Editing a minibinder against the growth inhibitor PemK

The target was the growth inhibitor PemK from Acetobacteraceae.

Target sequence: PLPDPEPGLVISYEFLWSHEADDGQDRGNKIRPALILLVTTENHEKTVWVSPITHTEPNNEIDGVEIPERVRNFLGLDNKRQWIIVNEINSFRWPGIDVYPLVYSSGTYEYGTIPPKLFDIVKNAQSQNSINPIQRNEIR

Starting binder: SDEEIEELKKFLEELLKEIKDVESEEDFEKIFKKKLEKYKGFSEFLYNIKRLLKVFLKKSTKGKPIKIEFYNNGKLREITVKQ

Co-folded model of the target and the binder:
């Protein structure tokens, strides 16, 4: 079943990068892990803001936070180096049409919650970046 | 503490009022910095999420209360902000 969203939760999500949106796409090219940064509720409807996780090292160190191997293992991510990209954000109403189950677990949509110390690092890196969230479509 | 939560709520409500008509990043930064200088609770947290606050607060629906869930010092916290 879908989880209740909370800050720090990593979900399986079809993230839309800014360059993909600039190219006219309304869907991301790939389902990937994404970190929930913030959850707000208005009129009993939840909105979540997420940043993507990628195997591609950011060009500038301030654009991303590397996920330590111990945390990758805890979350069930693969063994490759991975970064949370803090200057790319999608927002959407929960539950979103771009949230997908994990490949090997048909009832599970989340990897787990990152440690508080890592989340603090992410928040700090984010505060140093300009962001322009992409609000995702609710239907297709 | 309850006192710190109430101070945070007041800070966010005041910030919301002041940024509704603000378009430039520079003007937002001035307002945010000025208000933070007068505020003593949660200052590091607020500073770390300021850009998300800008986007979130400007998108909010006038007249509707907004609940915000966030982590601070390893604890999940929530507040409700009125417009």
């Amino acid at each position: 079943p879908l989880p209740d969203p909370e800050p720090g939760l990593v979900i399986s999500y079809e993230f839309l990068w800014s360059h993909e949106a600039d190219d006219g796409q309304d869907r991301g090219n790939k389902i990937r892990p994404a970190l929930i940064l913030l959850v707000t509720t208005e009129n009993h409807e939840k909105t979540v803001w997420v940043s993507p996780i990628t195997h591609t090292e950011p060009n500038n160190e301030i654009d991303g936070v590397e996920i330590p191997e111990r945390v990758r293992n805890f979350l069930g991510l693969d063994n490759k180096r991975q970064w949370i990209i803090v200057n790319e954000i999608n927002s959407f109403r929960w539950p979103g049409i771009d949230v997908y189950p994990l490949v090997y677990s048909s009832g599970t949509y989340e990897y787990g919650t990152i440690p508080p110390k890592l989340f603090d690092i992410v928040k700090n890196a984010q505060s140093q970046n300009s962001i322009n969230p992409i609000q995702r479509n609710e239907i297709r | 503490s309850d006192e710190e939560i109430e101070e945070l709520k007041k800070f966010l409500e005041e910030l919301l009022k002041e940024i509704k008509d603000v378009e430039s990043e520079e003007d937002f930064e001035k307002i945010f910095k000025k208000k933070l200088e007068k505020y003593k609770g949660f200052s590091e947290f607020l500073y770390n999420i300021k850009r998300l606050l800008k986007v979130f607060l400007k998108k909010s629906t006038k007249g509707k209360p907004i609940k915000i869930e966030f982590y601070n010092n390893g604890k999940l916290r929530e507040i409700t902000v009125k417009q």

All structures and binding outcomes here were predicted by computer, and none was measured at the bench.

1. The first candidate carried Y71W, in the binder's first strand. The starting binder could not be placed reliably on the target, so Y71 had no known partners. Adding Y71W was predicted to make binding much tighter, and this candidate became the running best. W71 lay against the target's helical P116 and F119 and hydrogen-bonded to its D120. The indole probably anchored the binder by offering both a broad nonpolar face and an NH donor.

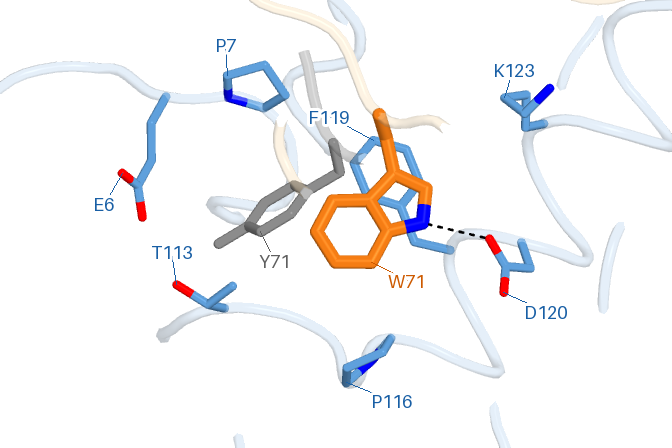
Y71W, with the old side chain gray, the new one orange, and target residues including P116, F119 and D120 blue. In every panel, a dashed line is a polar contact in that particular model; only those that persist from model to model count as bonds in the text.

2. E69F replaced a first-strand glutamate that touched the target's P7 and V39 and shared a backbone hydrogen bond with V39. Introduced into this binder, it was a large predicted setback. The complex no longer had a dependable arrangement. A rigid ring may have been hard to accommodate where the binder's strand met the target's.

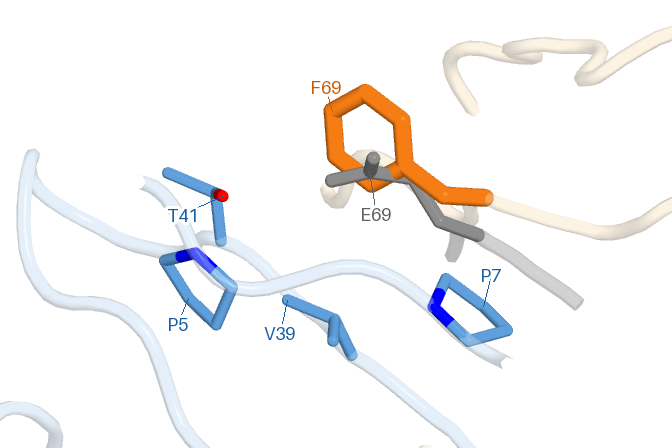
E69F, with target residues P5, P7, V39 and T41.

3. E69I put a branched aliphatic group in place of the same glutamate, beside the target's P7 and V39. There was reason to expect much weaker binding. The binder's placement again became uncertain. Since isoleucine usually suits strands, the two edits together suggested a need for glutamate's charge or flexibility.

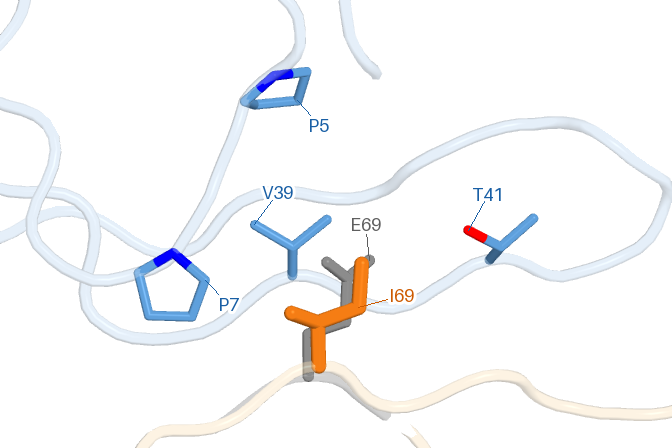
E69I, with target residues P5, P7, V39 and T41.

4. I68K changed the adjacent strand residue, which rested on the target's T40. The computed call was that binding fell sharply. No trustworthy model of the complex emerged. Lysine probably brought a charge into a place better served by a compact nonpolar group.

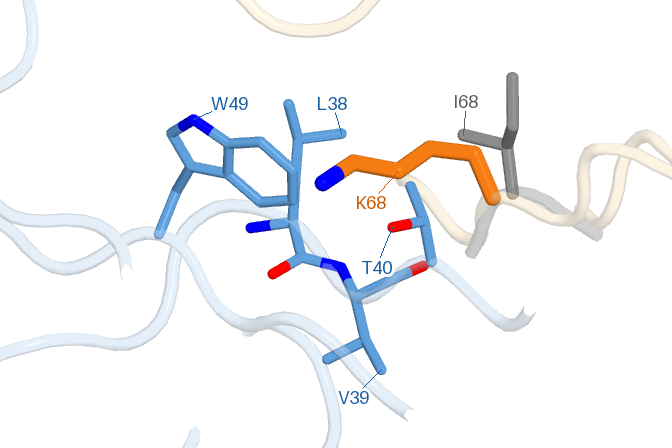
I68K laid onto the earlier design's pose, with target residues L38, V39, T40 and W49.

5. Y47E altered a residue in the binder's third helix that had no consistent partner on the target. Relative to the running best, it was predicted to bind better, and it was carried forward. E47 found no lasting partner either, but the neighboring N48 now touched the target's S127 and hydrogen-bonded to the backbone of K123 and S127. The binder's R51 and L52 left the target's P133 and T40, respectively. The benefit seemed indirect, perhaps a reseating of the helix.

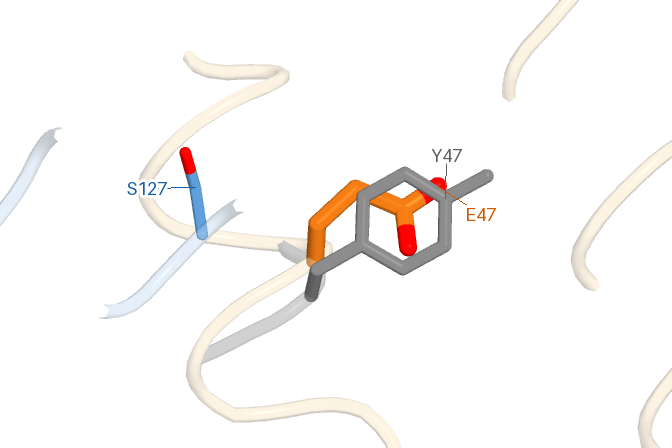
Y47E, with target residue S127.

6. F56Y added a hydroxyl to a third-helix ring that leaned on the target's T40. The edit was expected to weaken binding. Y56 kept that contact and also reached the target's W49, but formed no hydrogen bond to the target. The cost of shielding an unpaired hydroxyl from water may have outweighed the extra packing.

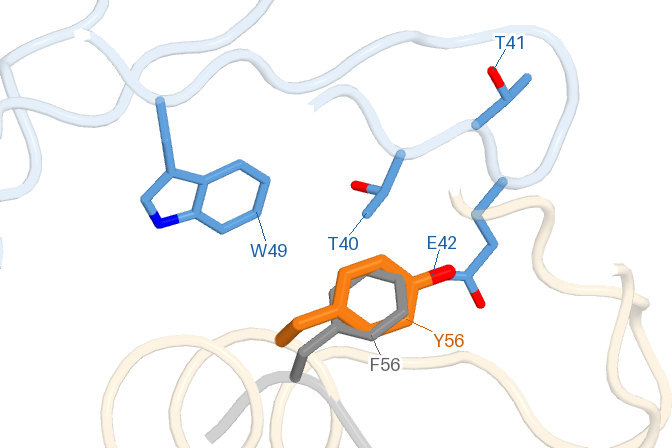
F56Y, with target residues T40, T41, E42 and W49.

7. N73Y replaced a binder loop residue that only grazed the target's D120. In this binder, it was a modelled setback. Y73 came no nearer to a real contact, and the binder's N48 lost its hydrogen bond to the backbone of the target's S127. The ring apparently added bulk without finding a surface to cover, although the local contacts did not explain the distant loss.

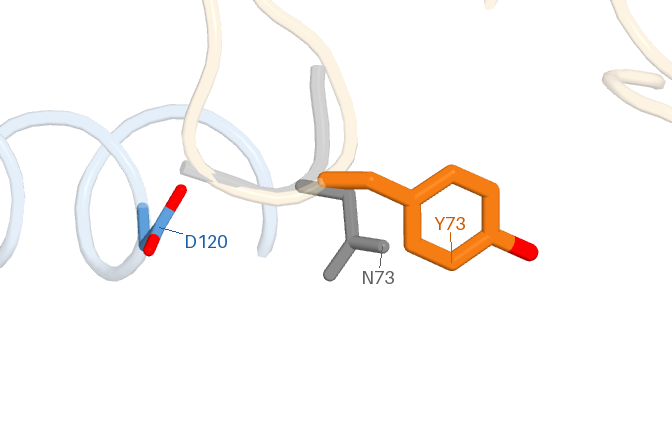
N73Y, with target residue D120.

8. S60Y enlarged a loop residue just beyond the binder's third helix, in light contact with the target's E42. There was reason to expect far weaker binding. The binder could no longer be positioned with confidence. The loop may have had room only for a small side chain beside that carboxylate.

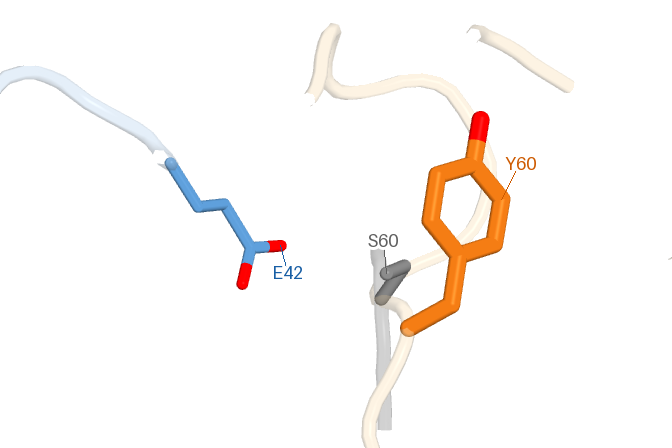
S60Y, with target residue E42.

9. F70L exchanged a first-strand ring that merely brushed the target's P7 and L38. The predicted call was a steep drop in binding. The complex had no well-defined geometry. Such faint contacts hardly explained the loss, so the ring may have been supporting the binder's own fold.

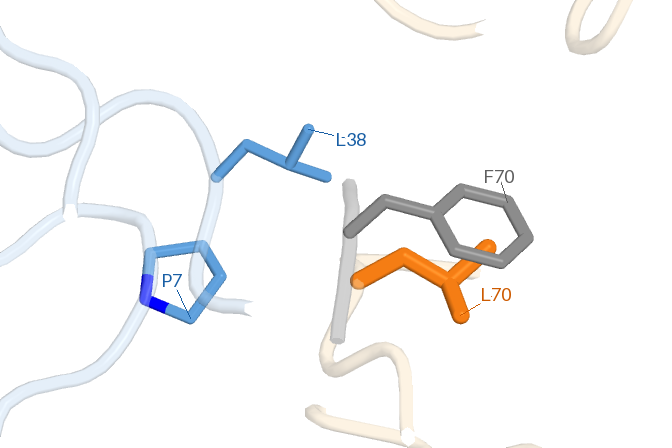
F70L, with target residues P7 and L38.

10. N48W replaced the third-helix asparagine that touched the target's Q126 and S127 and hydrogen-bonded to the backbone of K123 and S127. This candidate was predicted to bind far better than the running best, and took its place. W48 spread across the target's L37, I89, Q126, S127 and I131 and hydrogen-bonded to the backbone of Q126. The binder's F45 reached the target's K123, while L52 met L38 and bonded through its backbone to W49. The binder's I68, E69 and W71 gave up packing against L38, V39 and K123, respectively. The indole probably filled a nonpolar patch beyond asparagine's reach while still satisfying a backbone carbonyl.

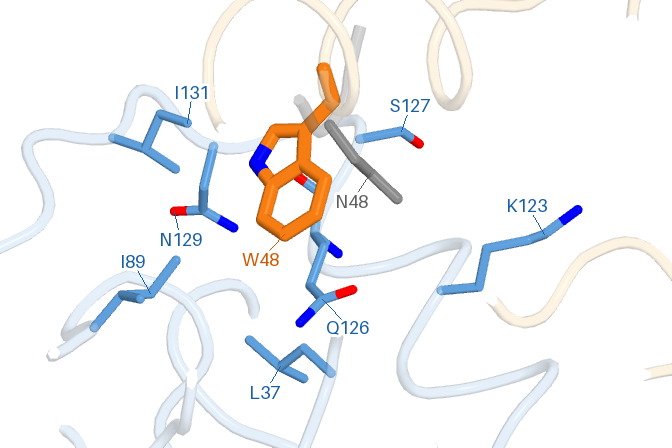
N48W, with target residues including L37, I89, Q126, S127 and I131.

11. I68W returned to the strand isoleucine resting on the target's T40. Adding it was predicted to make binding much weaker. W68 touched the target's L38 as well as T40, and the binder's E69 regained packing against V39. However, the binder's F45 and L52 left the target's K123 and L38, and W48 lost its hydrogen bond to Q126. The indole may have wedged the helix away. Taken with I68K, this suggested a site suited to a nonpolar side chain of moderate size.

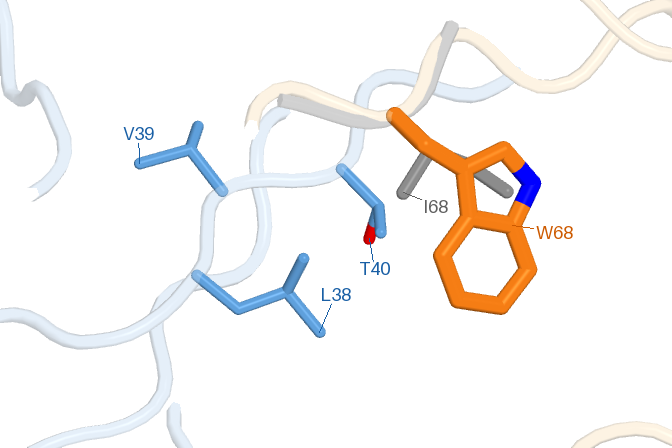
I68W, with target residues L38, V39 and T40.

12. N72D placed a negative charge on a first-strand residue in marginal contact with the target's K123. Introduced into this binder, it was predicted to be roughly neutral, and it was not kept. D72 did form a salt bridge with K123. The attraction may only have repaid the cost of drawing both charges away from water.

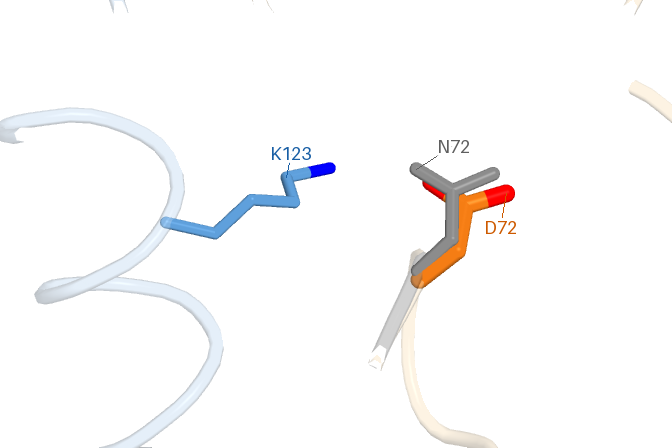
N72D, with target residue K123.

13. W48Q replaced the tryptophan that covered the target's L37, I89, Q126, S127 and I131 and bonded to the Q126 backbone. There was reason to expect much weaker binding. Q48 instead lay against the target's K123 and N124, hydrogen-bonding to the latter. The binder's R51 engaged the target's N129, L52 moved from L38 and W49 to Q126, and F45 left K123. Like the original asparagine, glutamine offered hydrogen bonds but apparently too little nonpolar surface to hold the helix over the patch.

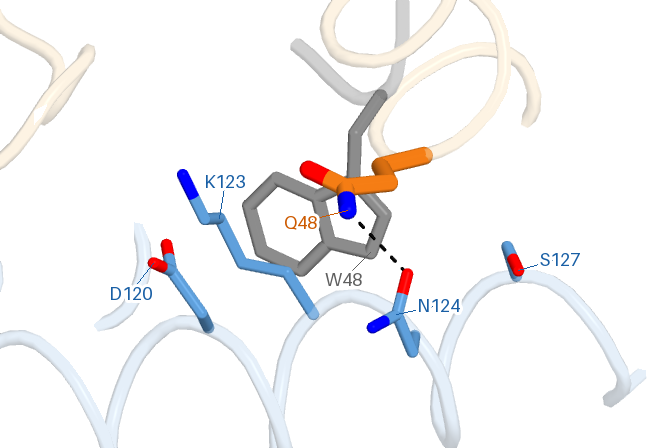
W48Q, with the old binder laid onto the new pose and target residues D120, K123, N124 and S127.

14. L53Y changed a third-helix leucine nestled against the target's L38 and W49. The computed call was that binding fell markedly. Y53 kept no persistent hold on the target. The binder's E69 and W71 recovered packing against the target's V39 and K123, but F45 and L52 lost K123 and L38, and W48 lost its bond to Q126. Tyrosine was probably too long or too polar for the leucine's space, displacing the helix.

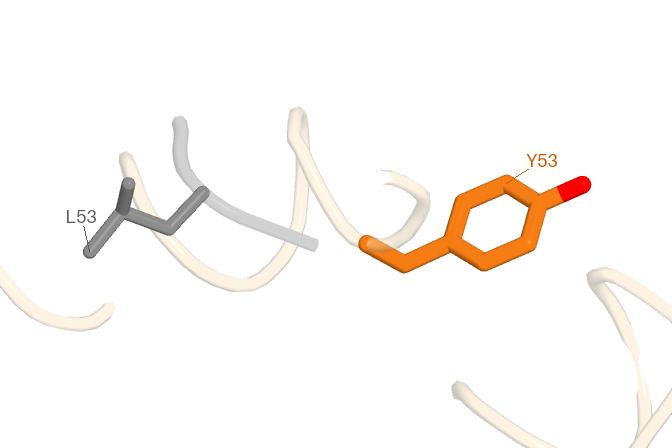
L53Y, with the old binder laid onto the new pose and no target residue near enough to draw.

15. K59H replaced a lysine at the end of the binder's third helix that hydrogen-bonded to the target's Q135. Relative to the running best, it was predicted to bind far worse. H59 made no stable contact, probably because it was too short to reach Q135. The binder's N73 and G74 also lost hydrogen bonds to the target's K123 and D120, a distant effect with no evident cause.

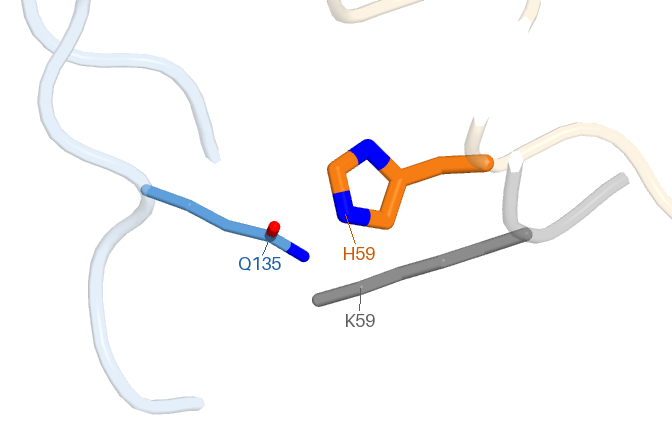
K59H, with target residue Q135.

16. F70Y added a hydroxyl to the strand ring, which now skimmed the target's P7, L37 and L38. The edit was expected to weaken binding. Y70 still brushed P7 and L38, while the binder's W48 lost both its contact with the target's I89 and its bond to Q126. Together with F70L, this suggested that the position needed a ring without a polar tip, perhaps to support the binder's fold.

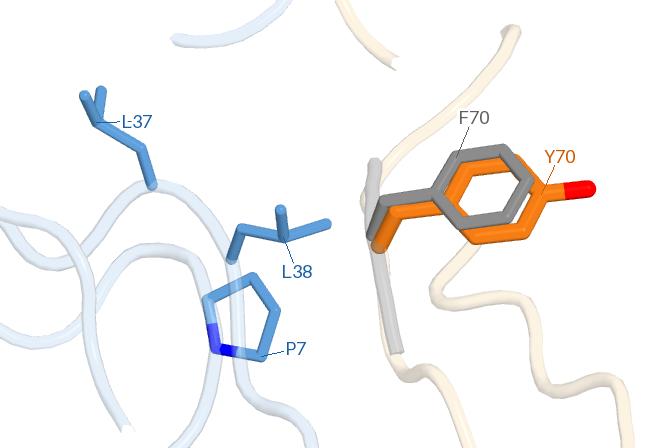
F70Y, with target residues P7, L37 and L38.

17. T61I changed a loop threonine whose backbone hydrogen-bonded to the target's E42. In this binder, it was a large predicted setback. I61 had no lasting contact with the target. The binder's R51 engaged the target's N129 and I131, and E69 regained packing against V39, but F45 left K123 and W48 lost I89 and its bond to Q126. Because the bond to E42 came from the backbone, threonine's hydroxyl may have mattered by shaping the loop.

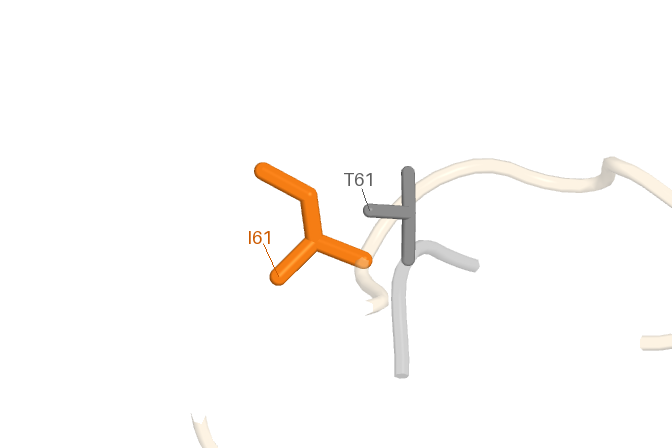
T61I, with the old binder laid onto the new pose and no target residue near enough to draw.

The best design overall was the tenth candidate, Y47E+N48W+Y71W. It had a confidently modelled interface and was predicted to bind far better than the starting binder.

Final binder: SDEEIEELKKFLEELLKEIKDVESEEDFEKIFKKKLEKYKGFSEFLEWIKRLLKVFLKKSTKGKPIKIEFWNNGKLREITVKQ

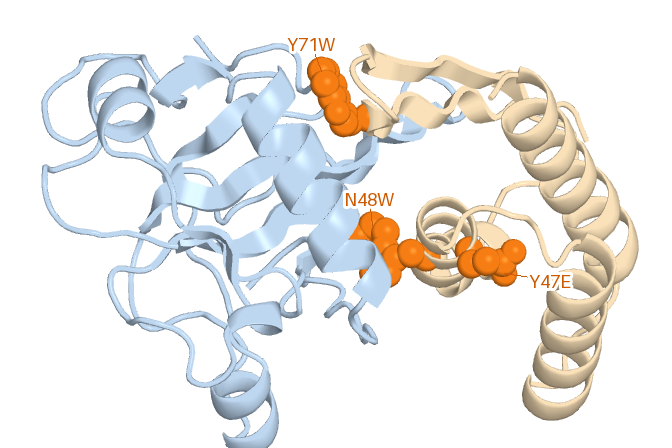
The whole final complex, with the target pale blue, the binder pale orange, and the side chains changed by Y47E+N48W+Y71W as orange spheres.

The predictions favored two tryptophan anchors on the binder, each combining nonpolar packing with a hydrogen bond. W71 served the target's P116, F119 and D120, and W48 served the patch around L37, I89 and I131 and the backbone of Q126. The binder's L52, L53 and F56 covered the target's strand surface around L38, T40 and W49, with leucine preferred to tyrosine at 53 and phenylalanine preferred to it at 56. Alongside, the binder's K67 and E69 paired backbone to backbone with the target's T41 and V39. That binder strand fared best with a moderate aliphatic side chain at 68, glutamate at 69 and an unsubstituted ring at 70.

At the margins, the predictions favored small polar residues at binder positions 60 and 61 beside the target's E42, a long donor at 59 for Q135, and asparagine at 73 near D120 and K123. Glutamate was preferred to tyrosine at binder position 47, despite making no sustained contact. The changes to avoid were extra bulk or a charge at 68, hydroxyls on the rings at 56 and 70, and hydrophobic replacements for the polar residues at 60, 61, 69 and 73. An added contact, even a salt bridge, did not by itself ensure better predicted binding.